# Design review of a minibinder against a Thermotogae cupin

Target, a cupin from Thermotogae: MKPFIVKNIFEKENKKPYEIPISWNSYGKFVQMSNIETEAEKHKMWTDVYIVLDGEADLTVGEDLLNSKEIEDGEFRGGEITKPITTKLGKGSIVIIPHNFPHKLKTYDVFVQLVIKIKDN

Starting design, a 63-residue minibinder: MKKQFSATITKVTSKKKGKGKLTEVDFKININKEGYLTLEDALEIKDAAEEKLDEYIKLGKID

Modelled complex:
Amino acid sequence: MKPFIVKNIFEKENKKPYEIPISWNSYGKFVQMSNIETEAEKHKMWTDVYIVLDGEADLTVGEDLLNSKEIEDGEFRGGEITKPITTKLGKGSIVIIPHNFPHKLKTYDVFVQLVIKIKDN
Amino acid sequence: MKKQFSATITKVTSKKKGKGKLTEVDFKININKEGYLTLEDALEIKDAAEEKLDEYIKLGKID
């Protein structure tokens, strides 16, 4: 599955339902950030779903990471994202970032999102 | 309405990173559905998580 972004959930763009495999080992994070630019991250075993609740952020997603470090089994941080595409997120945005797609966020003012993490086999 | 999703808060973390601030609330998602997650399912998970987050805010456990 490729990365998928809905900038406004009330738009009529749902011609196909997007499909995220459900795993019994899913968990979530409520995340509030202000004035933070994250390191690039890549998750070998986790698909991220972002649901933006407030504020705005720049999301960059690409194909791979160069010069990253594996900080835990299957978790990569740092380095440079190849073929980056940057999209502004705001309230009502939903993002699906499949496993192995590197990504990073840049926030300015307060940014609030729910992150659902779904384990891939 | 049939609840397919519920949430339980497991951890609350607040950090300062330079001039920035990060607050995270970790929760376990209980999923009573098999197959695939739809957009509507993601919104239901959001609602379940917000309900628990609101309880913690009212109890003064998070800002």
């Amino acid at each position: 599955m490729k990365p998928f972004i809905v900038k406004n959930i009330f738009e009529k763009e749902n011609k196909k339902p997007y499909e995220i495999p459900i795993s019994w080992n899913s968990y979530g994070k409520f995340v509030q950030m202000s004035n933070i630019e994250t390191e690039a991250e890549k998750h070998k075993m986790w698909t991220d779903v972002y649901i933006v609740l407030d504020g705005e952020a720049d999301l960059t997603v690409g194909e791979d990471l160069l010069n990253s470090k594996e900080i835990e089994d299957g978790e990569f941080r740092g380095g440079e994202i190849t073929k980056p595409i940057t999209t502004k997120l705001g309230k009502g945005s939903i993002v699906i970032i499949p496993h192995n797609f590197p990504h990073k966020l840049k926030t300015y003012d307060v940014f609030v999102q729910l992150v659902i993490k779904i384990k891939d086999n | 309405m049939k609840k397919q999703f519920s949430a339980t808060i497991t951890k609350v973390t607040s950090k300062k990173k330079g001039k920035g601030k990060l607050t995270e609330v970790d929760f376990k998602i209980n999923i009573n559905k098999e197959g695939y997650l739809t957009l509507e399912d993601a919104l239901e998970i959001k609602d379940a998580a917000e309900e628990k987050l609101d309880e913690y805010i009212k109890l003064g456990k998070i800002d």

The site combined a strand, a hydrophobic sheet face and a loop. The binder's second strand paired with target G28, F30, Q32 and S34 through backbone hydrogen bonds, and binder E24 and D26 formed salt bridges with target K29. The binder's helix lay against target residues including F30, I51, L53, L114 and I116, while the loop leading into that helix ran along target E19 to I22.

All structures and outcomes were computed rather than measured, so each ranking reflects predicted binding. Every step mutated the incumbent, the best design up to that point, and was compared with it.

## Step 1. Positions 20 and 25

Mutating G to V at position 20 and V to E at position 25 produced a design that ranked far lower. In the start, binder G20 had only grazed target S34, N35 and I36, and binder V25 had paired with the backbone of target F30. The variant could not be placed reliably on the target. A carboxylate near the F30 ring may have been costly, but the two mutations were not separated. Neither was kept.

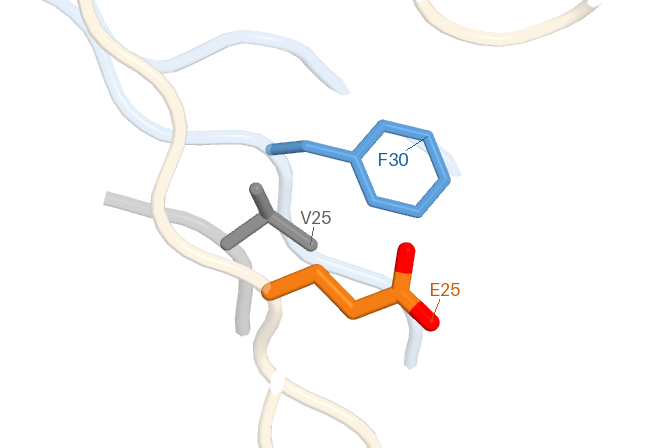
V to E at position 25 beside target F30, with the old side chain gray, the new one orange and the target residue blue. Dashes in these pictures mark polar contacts in a single prediction; the text goes by what most predictions agree on, which may be fewer bonds.

## Step 2. Position 23

With T to I at position 23, the design ranked about the same. Both residues made a backbone hydrogen bond with target Q32. Threonine and isoleucine are beta-branched and well suited to strands, which may explain the tolerance. The start remained the incumbent.

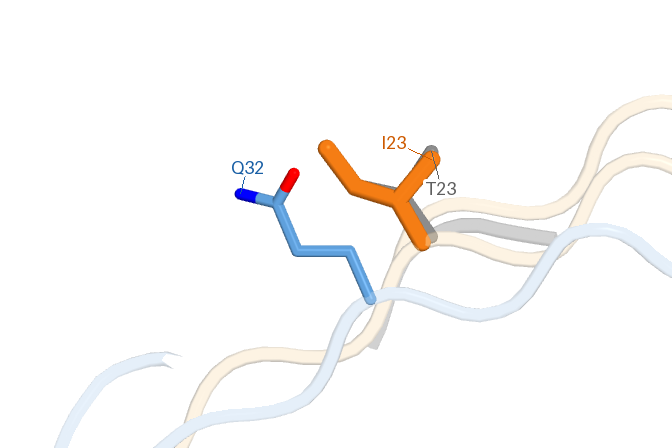
T to I at position 23, with target Q32.

## Step 3. Position 53

The variant with L to V at position 53 ranked higher and became the incumbent. This helix position rested against target F30 before and after, while binder K46 lost its contact with target L114. The shorter side chain may have let the helix settle more comfortably beside the ring, although the contacts offered no clear explanation.

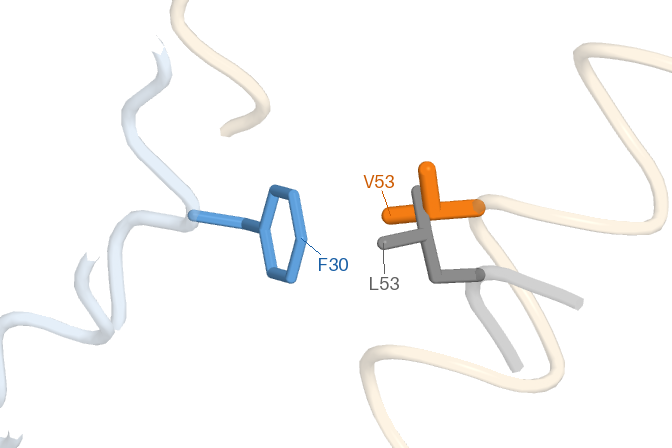
L to V at position 53, with target F30.

## Step 4. Positions 36 and 42

Together, Y to G at position 36 and A to W at position 42 left the ranking essentially unchanged. Binder A42 had scarcely reached the sheet, whereas tryptophan contacted target I20, V49, I51, I94 and I116. In the loop, glycine gave up the tyrosine's packing against target E19, I20 and P21. Binder G35 also lost its backbone hydrogen bond to target I22, and binder L37 its packing against target I20.

A gain on the sheet may have offset a loss in the loop, but neither mutation was tested alone. The pair was not carried forward.

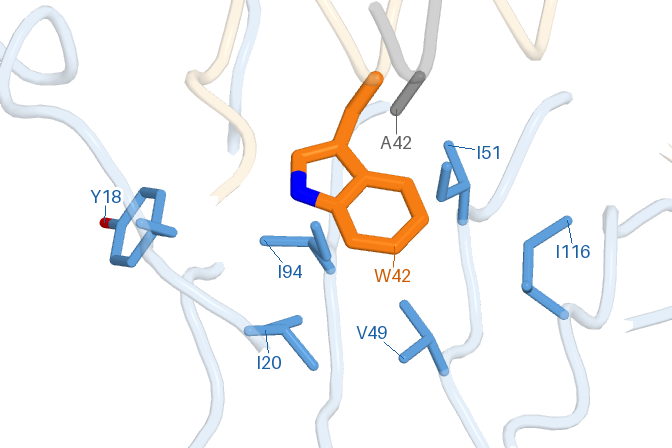
A to W at position 42, among target Y18, I20, V49, I51, I94 and I116.

## Step 5. Position 42

Changing A to Y at position 42 moved the design higher in the ranking. Where alanine had only brushed target I51 and L114, tyrosine packed against target Y18, V49 and I116 and hydrogen-bonded to the backbone of Y18. Binder L39 and K46 gained contacts with target I94 and I51, respectively, although binder L37 no longer packed against target I20.

Tyrosine probably suited this spot because its ring could fill hydrophobic space while its hydroxyl reached a polar backbone group. The mutation was kept.

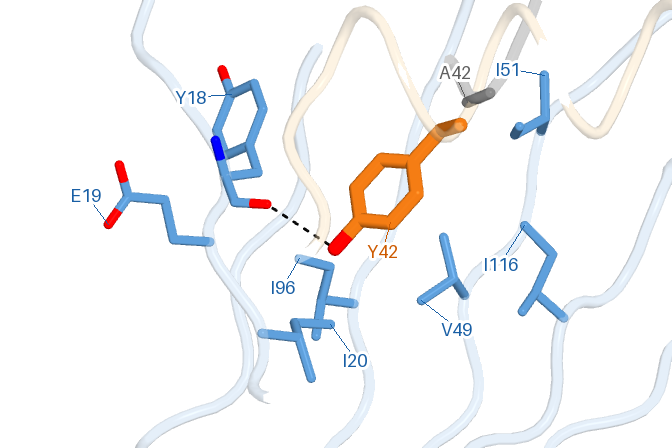
A to Y at position 42, with surrounding target residues including Y18, V49 and I116.

## Step 6. Positions 20 and 37

The design carrying G to K at position 20 and L to Y at position 37 ranked far higher. Lysine lay against target N35 and I36, which glycine had hardly touched. Binder Y37 retained the leucine's backbone hydrogen bond with target I20 and its contacts with target I22 and I118, then added packing against I20 and a hydrogen bond to target S26. Nearby, binder I29 reached target S26 and binder I31 reached target W24, while binder L39 lost target I94.

Both mutations added contacts, at opposite ends of the binder's pairing strand, so the gain could not be assigned to either alone. Both entered the incumbent.

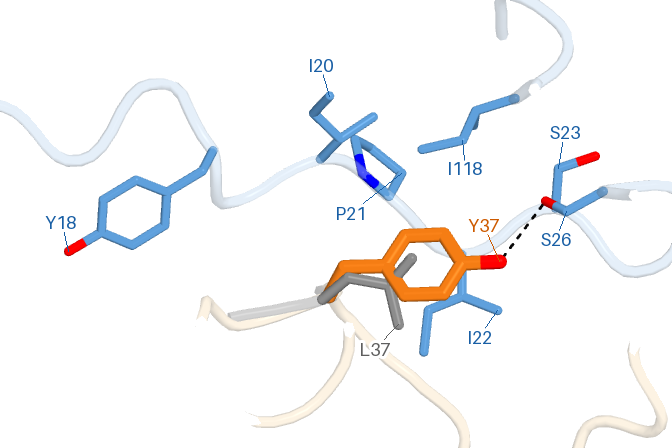
L to Y at position 37, with target residues including I20, I22, S26 and I118.

## Step 7. Position 34

Mutating E to F at position 34 made little difference to the rank. Glutamate had only skimmed target I22, and phenylalanine made similarly slight contact with target I22 and W24. This loop position apparently sat too far out to bury a ring, and E34 stayed in the binder.

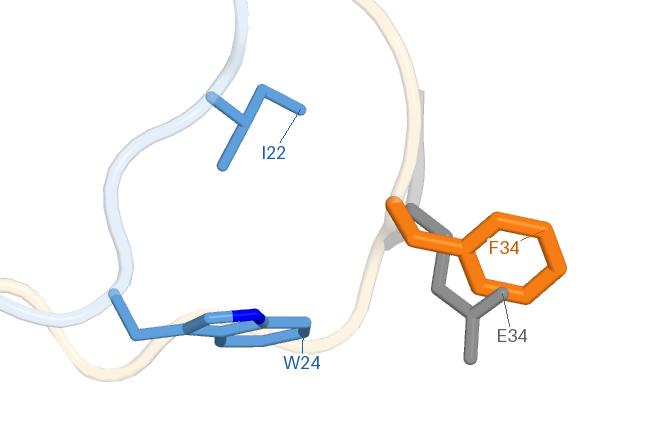
E to F at position 34, near target I22 and W24.

## Step 8. Position 19

After K to N at position 19, the design ranked far lower. Asparagine still packed against target N35 and added a backbone-mediated hydrogen bond to it. Elsewhere, binder I29 gained target I116, and binder E34 gained target S23 and a hydrogen bond to the backbone of target W24. However, binder K20 lost target I36, binder K33 lost target I22, and binder Y37 lost its hydrogen bond to target S26.

Removing the long, positively charged side chain may have shifted the wider interface at a cost that the new hydrogen bonds did not repay. Lysine was retained.

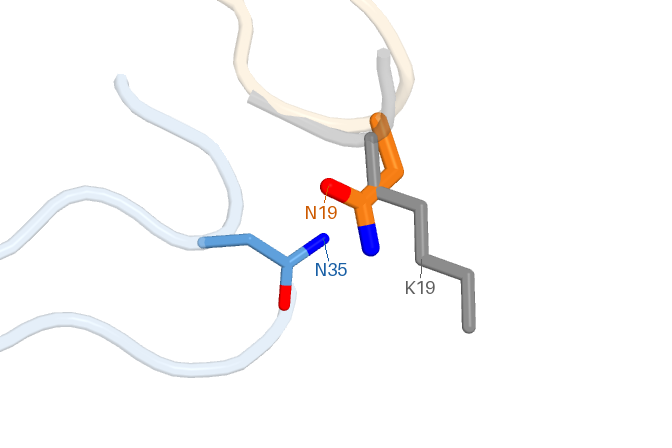
K to N at position 19, with target N35.

## Step 9. Position 26

The variant with D to E at position 26 ranked lower and was set aside. Aspartate had formed a salt bridge with target K29, whereas glutamate lay against target Y27 instead. Because the charge was unchanged, the result suggested that the placement of the carboxylate mattered and that one extra methylene was enough to disturb it.

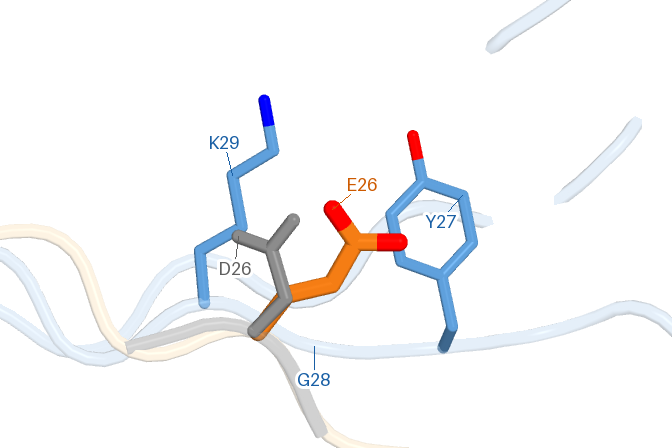
D to E at position 26, with target Y27, G28 and K29.

## Step 10. Position 42

Reverting Y to A at position 42 sent the design far lower. The packing against target Y18, V49, I116 and I118 disappeared along with the hydrogen bond to the Y18 backbone, leaving only a glancing contact with target I51. Binder I31, L39 and K46 also lost target W24, Y18 and I51, respectively. In agreement with step 5, tyrosine appeared to anchor the helix and help seat its neighbours, and it stayed.

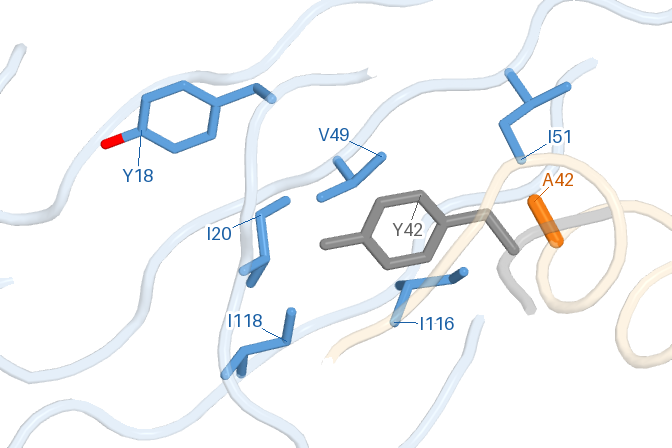
Y to A at position 42, among target Y18, I20, V49, I51, I116 and I118.

## Step 11. Position 46

With K to I at position 46, the design ranked far lower. Isoleucine kept the lysine's contacts with target I51 and L53 and added target L114, so local packing did not explain the drop. Farther away, binder V25, I29 and K33 lost packing against target F30, S26 and I22, respectively, while binder E34 and Y42 gained contacts along the target loop.

Lysine can cover hydrophobic residues with its flexible stem while leaving its charge in solvent. A beta-branched replacement may have fitted the helix less well or changed how it sat. The mutation was dropped.

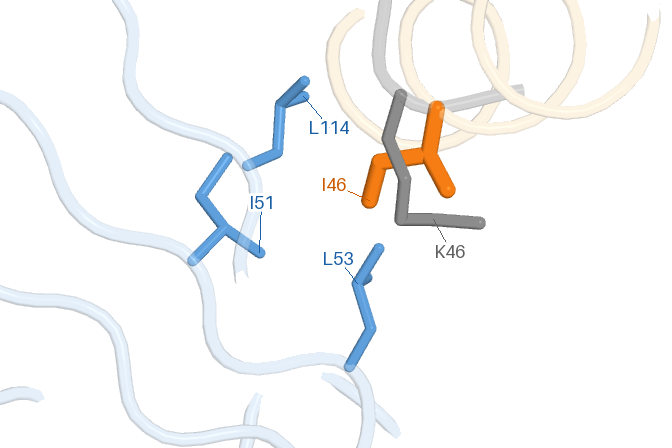
K to I at position 46, with target I51, L53 and L114.

## Step 12. Positions 37 and 42

The combination of Y to L at position 37 and Y to L at position 42 ranked lower. Binder L37 held the backbone hydrogen bond with target I20 and the contact with target I22, but lacked the packing against target I20 and I118 and the bond to target S26. Binder L42 packed only against target V49. Hydrophobicity alone seemed unable to replace the reach and hydrogen bonding of the tyrosines, although each position's share of the loss was unresolved. Both tyrosines remained.

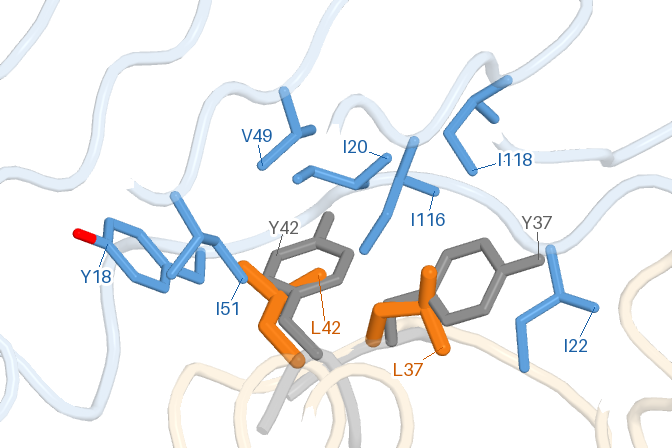
Y to L at positions 37 and 42, with target residues including Y18, I20, I22, V49 and I118.

## Step 13. Positions 23 and 26

Pairing T to I at position 23 with D to S at position 26 gave a far lower rank. Binder I23 kept its backbone bond with target Q32 and added packing there. Serine lost the salt bridge and made only marginal contact with target G28 and K29. Among other shifts, binder E24 moved its packing from target V31 to K29.

Since the mutation at position 23 had been neutral in step 2, albeit in an earlier incumbent, the lost aspartate was the likelier cause. Neither mutation was adopted.

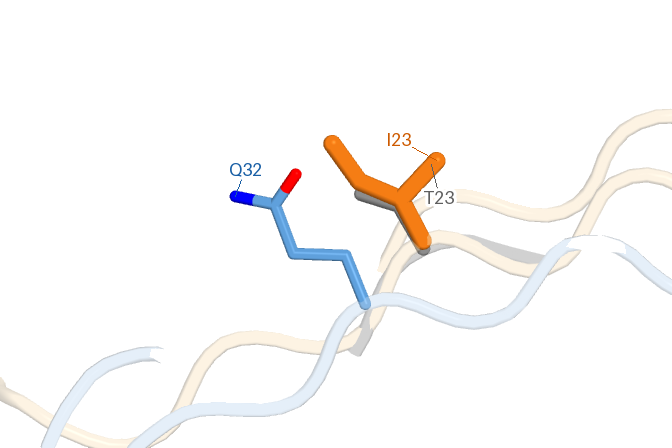
T to I at position 23, beside target Q32.

## Step 14. Position 24

The design with E to M at position 24 ranked about level with the incumbent. Methionine preserved the contact with target V31 and added packing against target K29. The salt bridge that binder E24 made in the start was already absent from the incumbent, which may explain why its charge was dispensable. The incumbent stood.

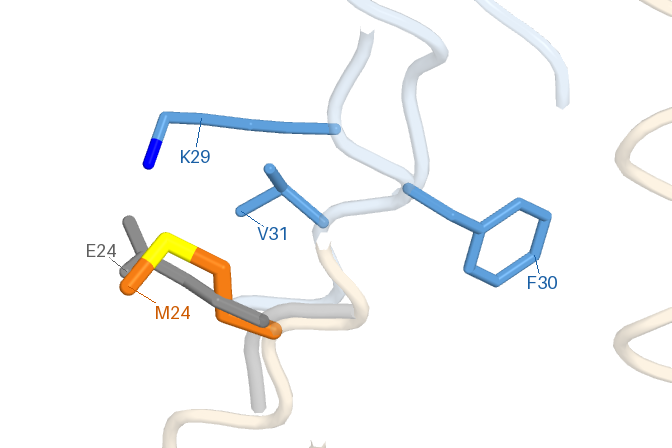
E to M at position 24, with target K29, F30 and V31.

## Step 15. Position 19

Exchanging K to R at position 19 left the rank about where it was. Arginine only brushed target S34 and N35, whereas lysine had packed against N35. Taken with step 8, this suggested that length or positive charge mattered more than that particular contact, although no charged partner was evident. Lysine was kept.

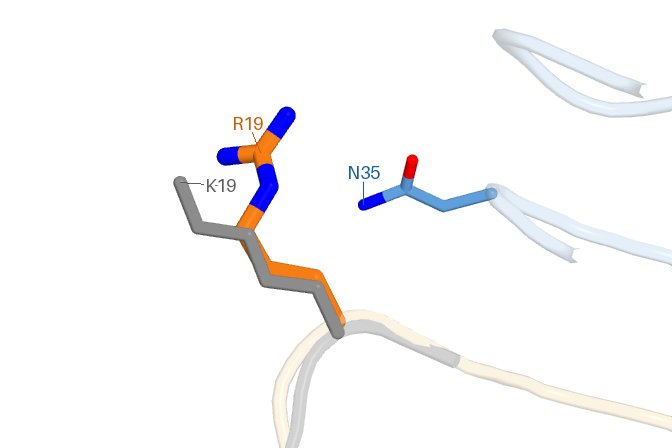
K to R at position 19, with target N35.

## Step 16. Position 37

Mutating Y to D at position 37 placed the design lower. Tyrosine had engaged target I20, I22, S26 and I118, but aspartate made no consistent contact. The neighbouring loop loosened too: binder K33 and G35 lost their interactions with target I22, and binder Y36 lost target I20, while binder Y42 and I45 picked up target I22. A short, charged side chain was probably a poor match for this isoleucine-rich patch, and it was not kept.

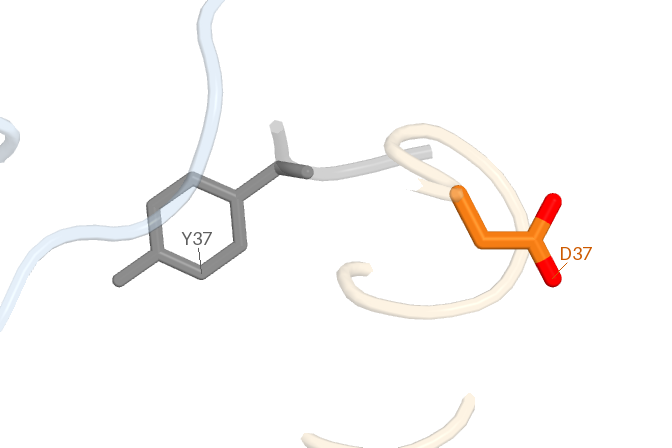
Y to D at position 37, with the old binder laid onto the new pose and no target residue near enough to draw.

## Step 17. Position 22

With L to H at position 22, the ranking hardly moved. Both side chains rested against target M33, suggesting that this strand position could accept a more polar residue of similar size. The incumbent was unchanged.

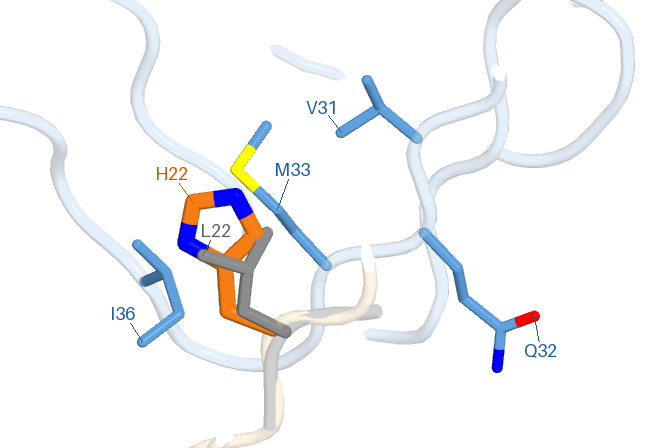
L to H at position 22, with target V31, Q32, M33 and I36.

## The final design

The best design was the incumbent established in step 6. It carried G to K at position 20, L to Y at position 37, A to Y at position 42 and L to V at position 53. It ranked far higher than the start, and its interface was predicted with confidence.

Final sequence: MKKQFSATITKVTSKKKGKKKLTEVDFKININKEGYYTLEDYLEIKDAAEEKVDEYIKLGKID

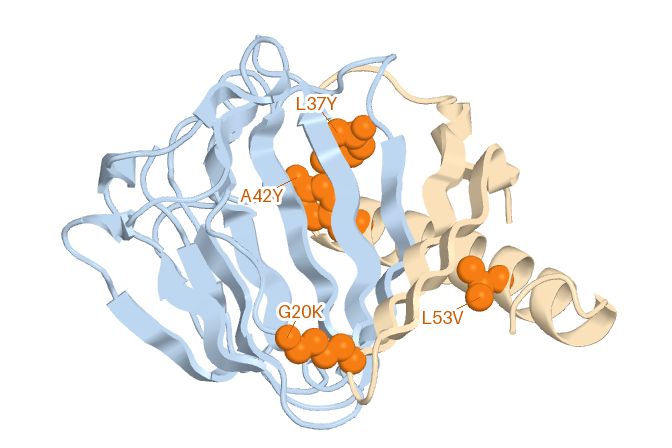
The final complex, with the target pale blue, the binder pale orange and the side chains that differ from the start as orange spheres.

## What the target wants from a binder

The predictions favored a strand paired with target G28 to S34, a loop bonded to the backbone of target I20 and I22, and a helix covering the hydrophobic sheet. Tyrosine was preferred at binder positions 42 and 37, apparently because it combined packing with a hydrogen bond, to the target Y18 backbone and to target S26, respectively.

They also favored aspartate at binder position 26 opposite target K29, a long basic residue at 19, lysine over isoleucine at 46, and valine over leucine at 53 beside target F30. Lysine at 20 added contacts, though its contribution was never isolated. Binder positions 22, 23, 24 and 34 tolerated the single mutations tried.

The changes to avoid, on these predictions, were shrinking the residue at 42, putting aspartate at 37, lengthening or neutralizing the acid at 26, and introducing asparagine at 19 or isoleucine at 46. Valine at 20 combined with glutamate at 25 was also strongly disfavored. An extra local contact did not reliably improve predicted binding, particularly when contacts elsewhere in the interface were lost.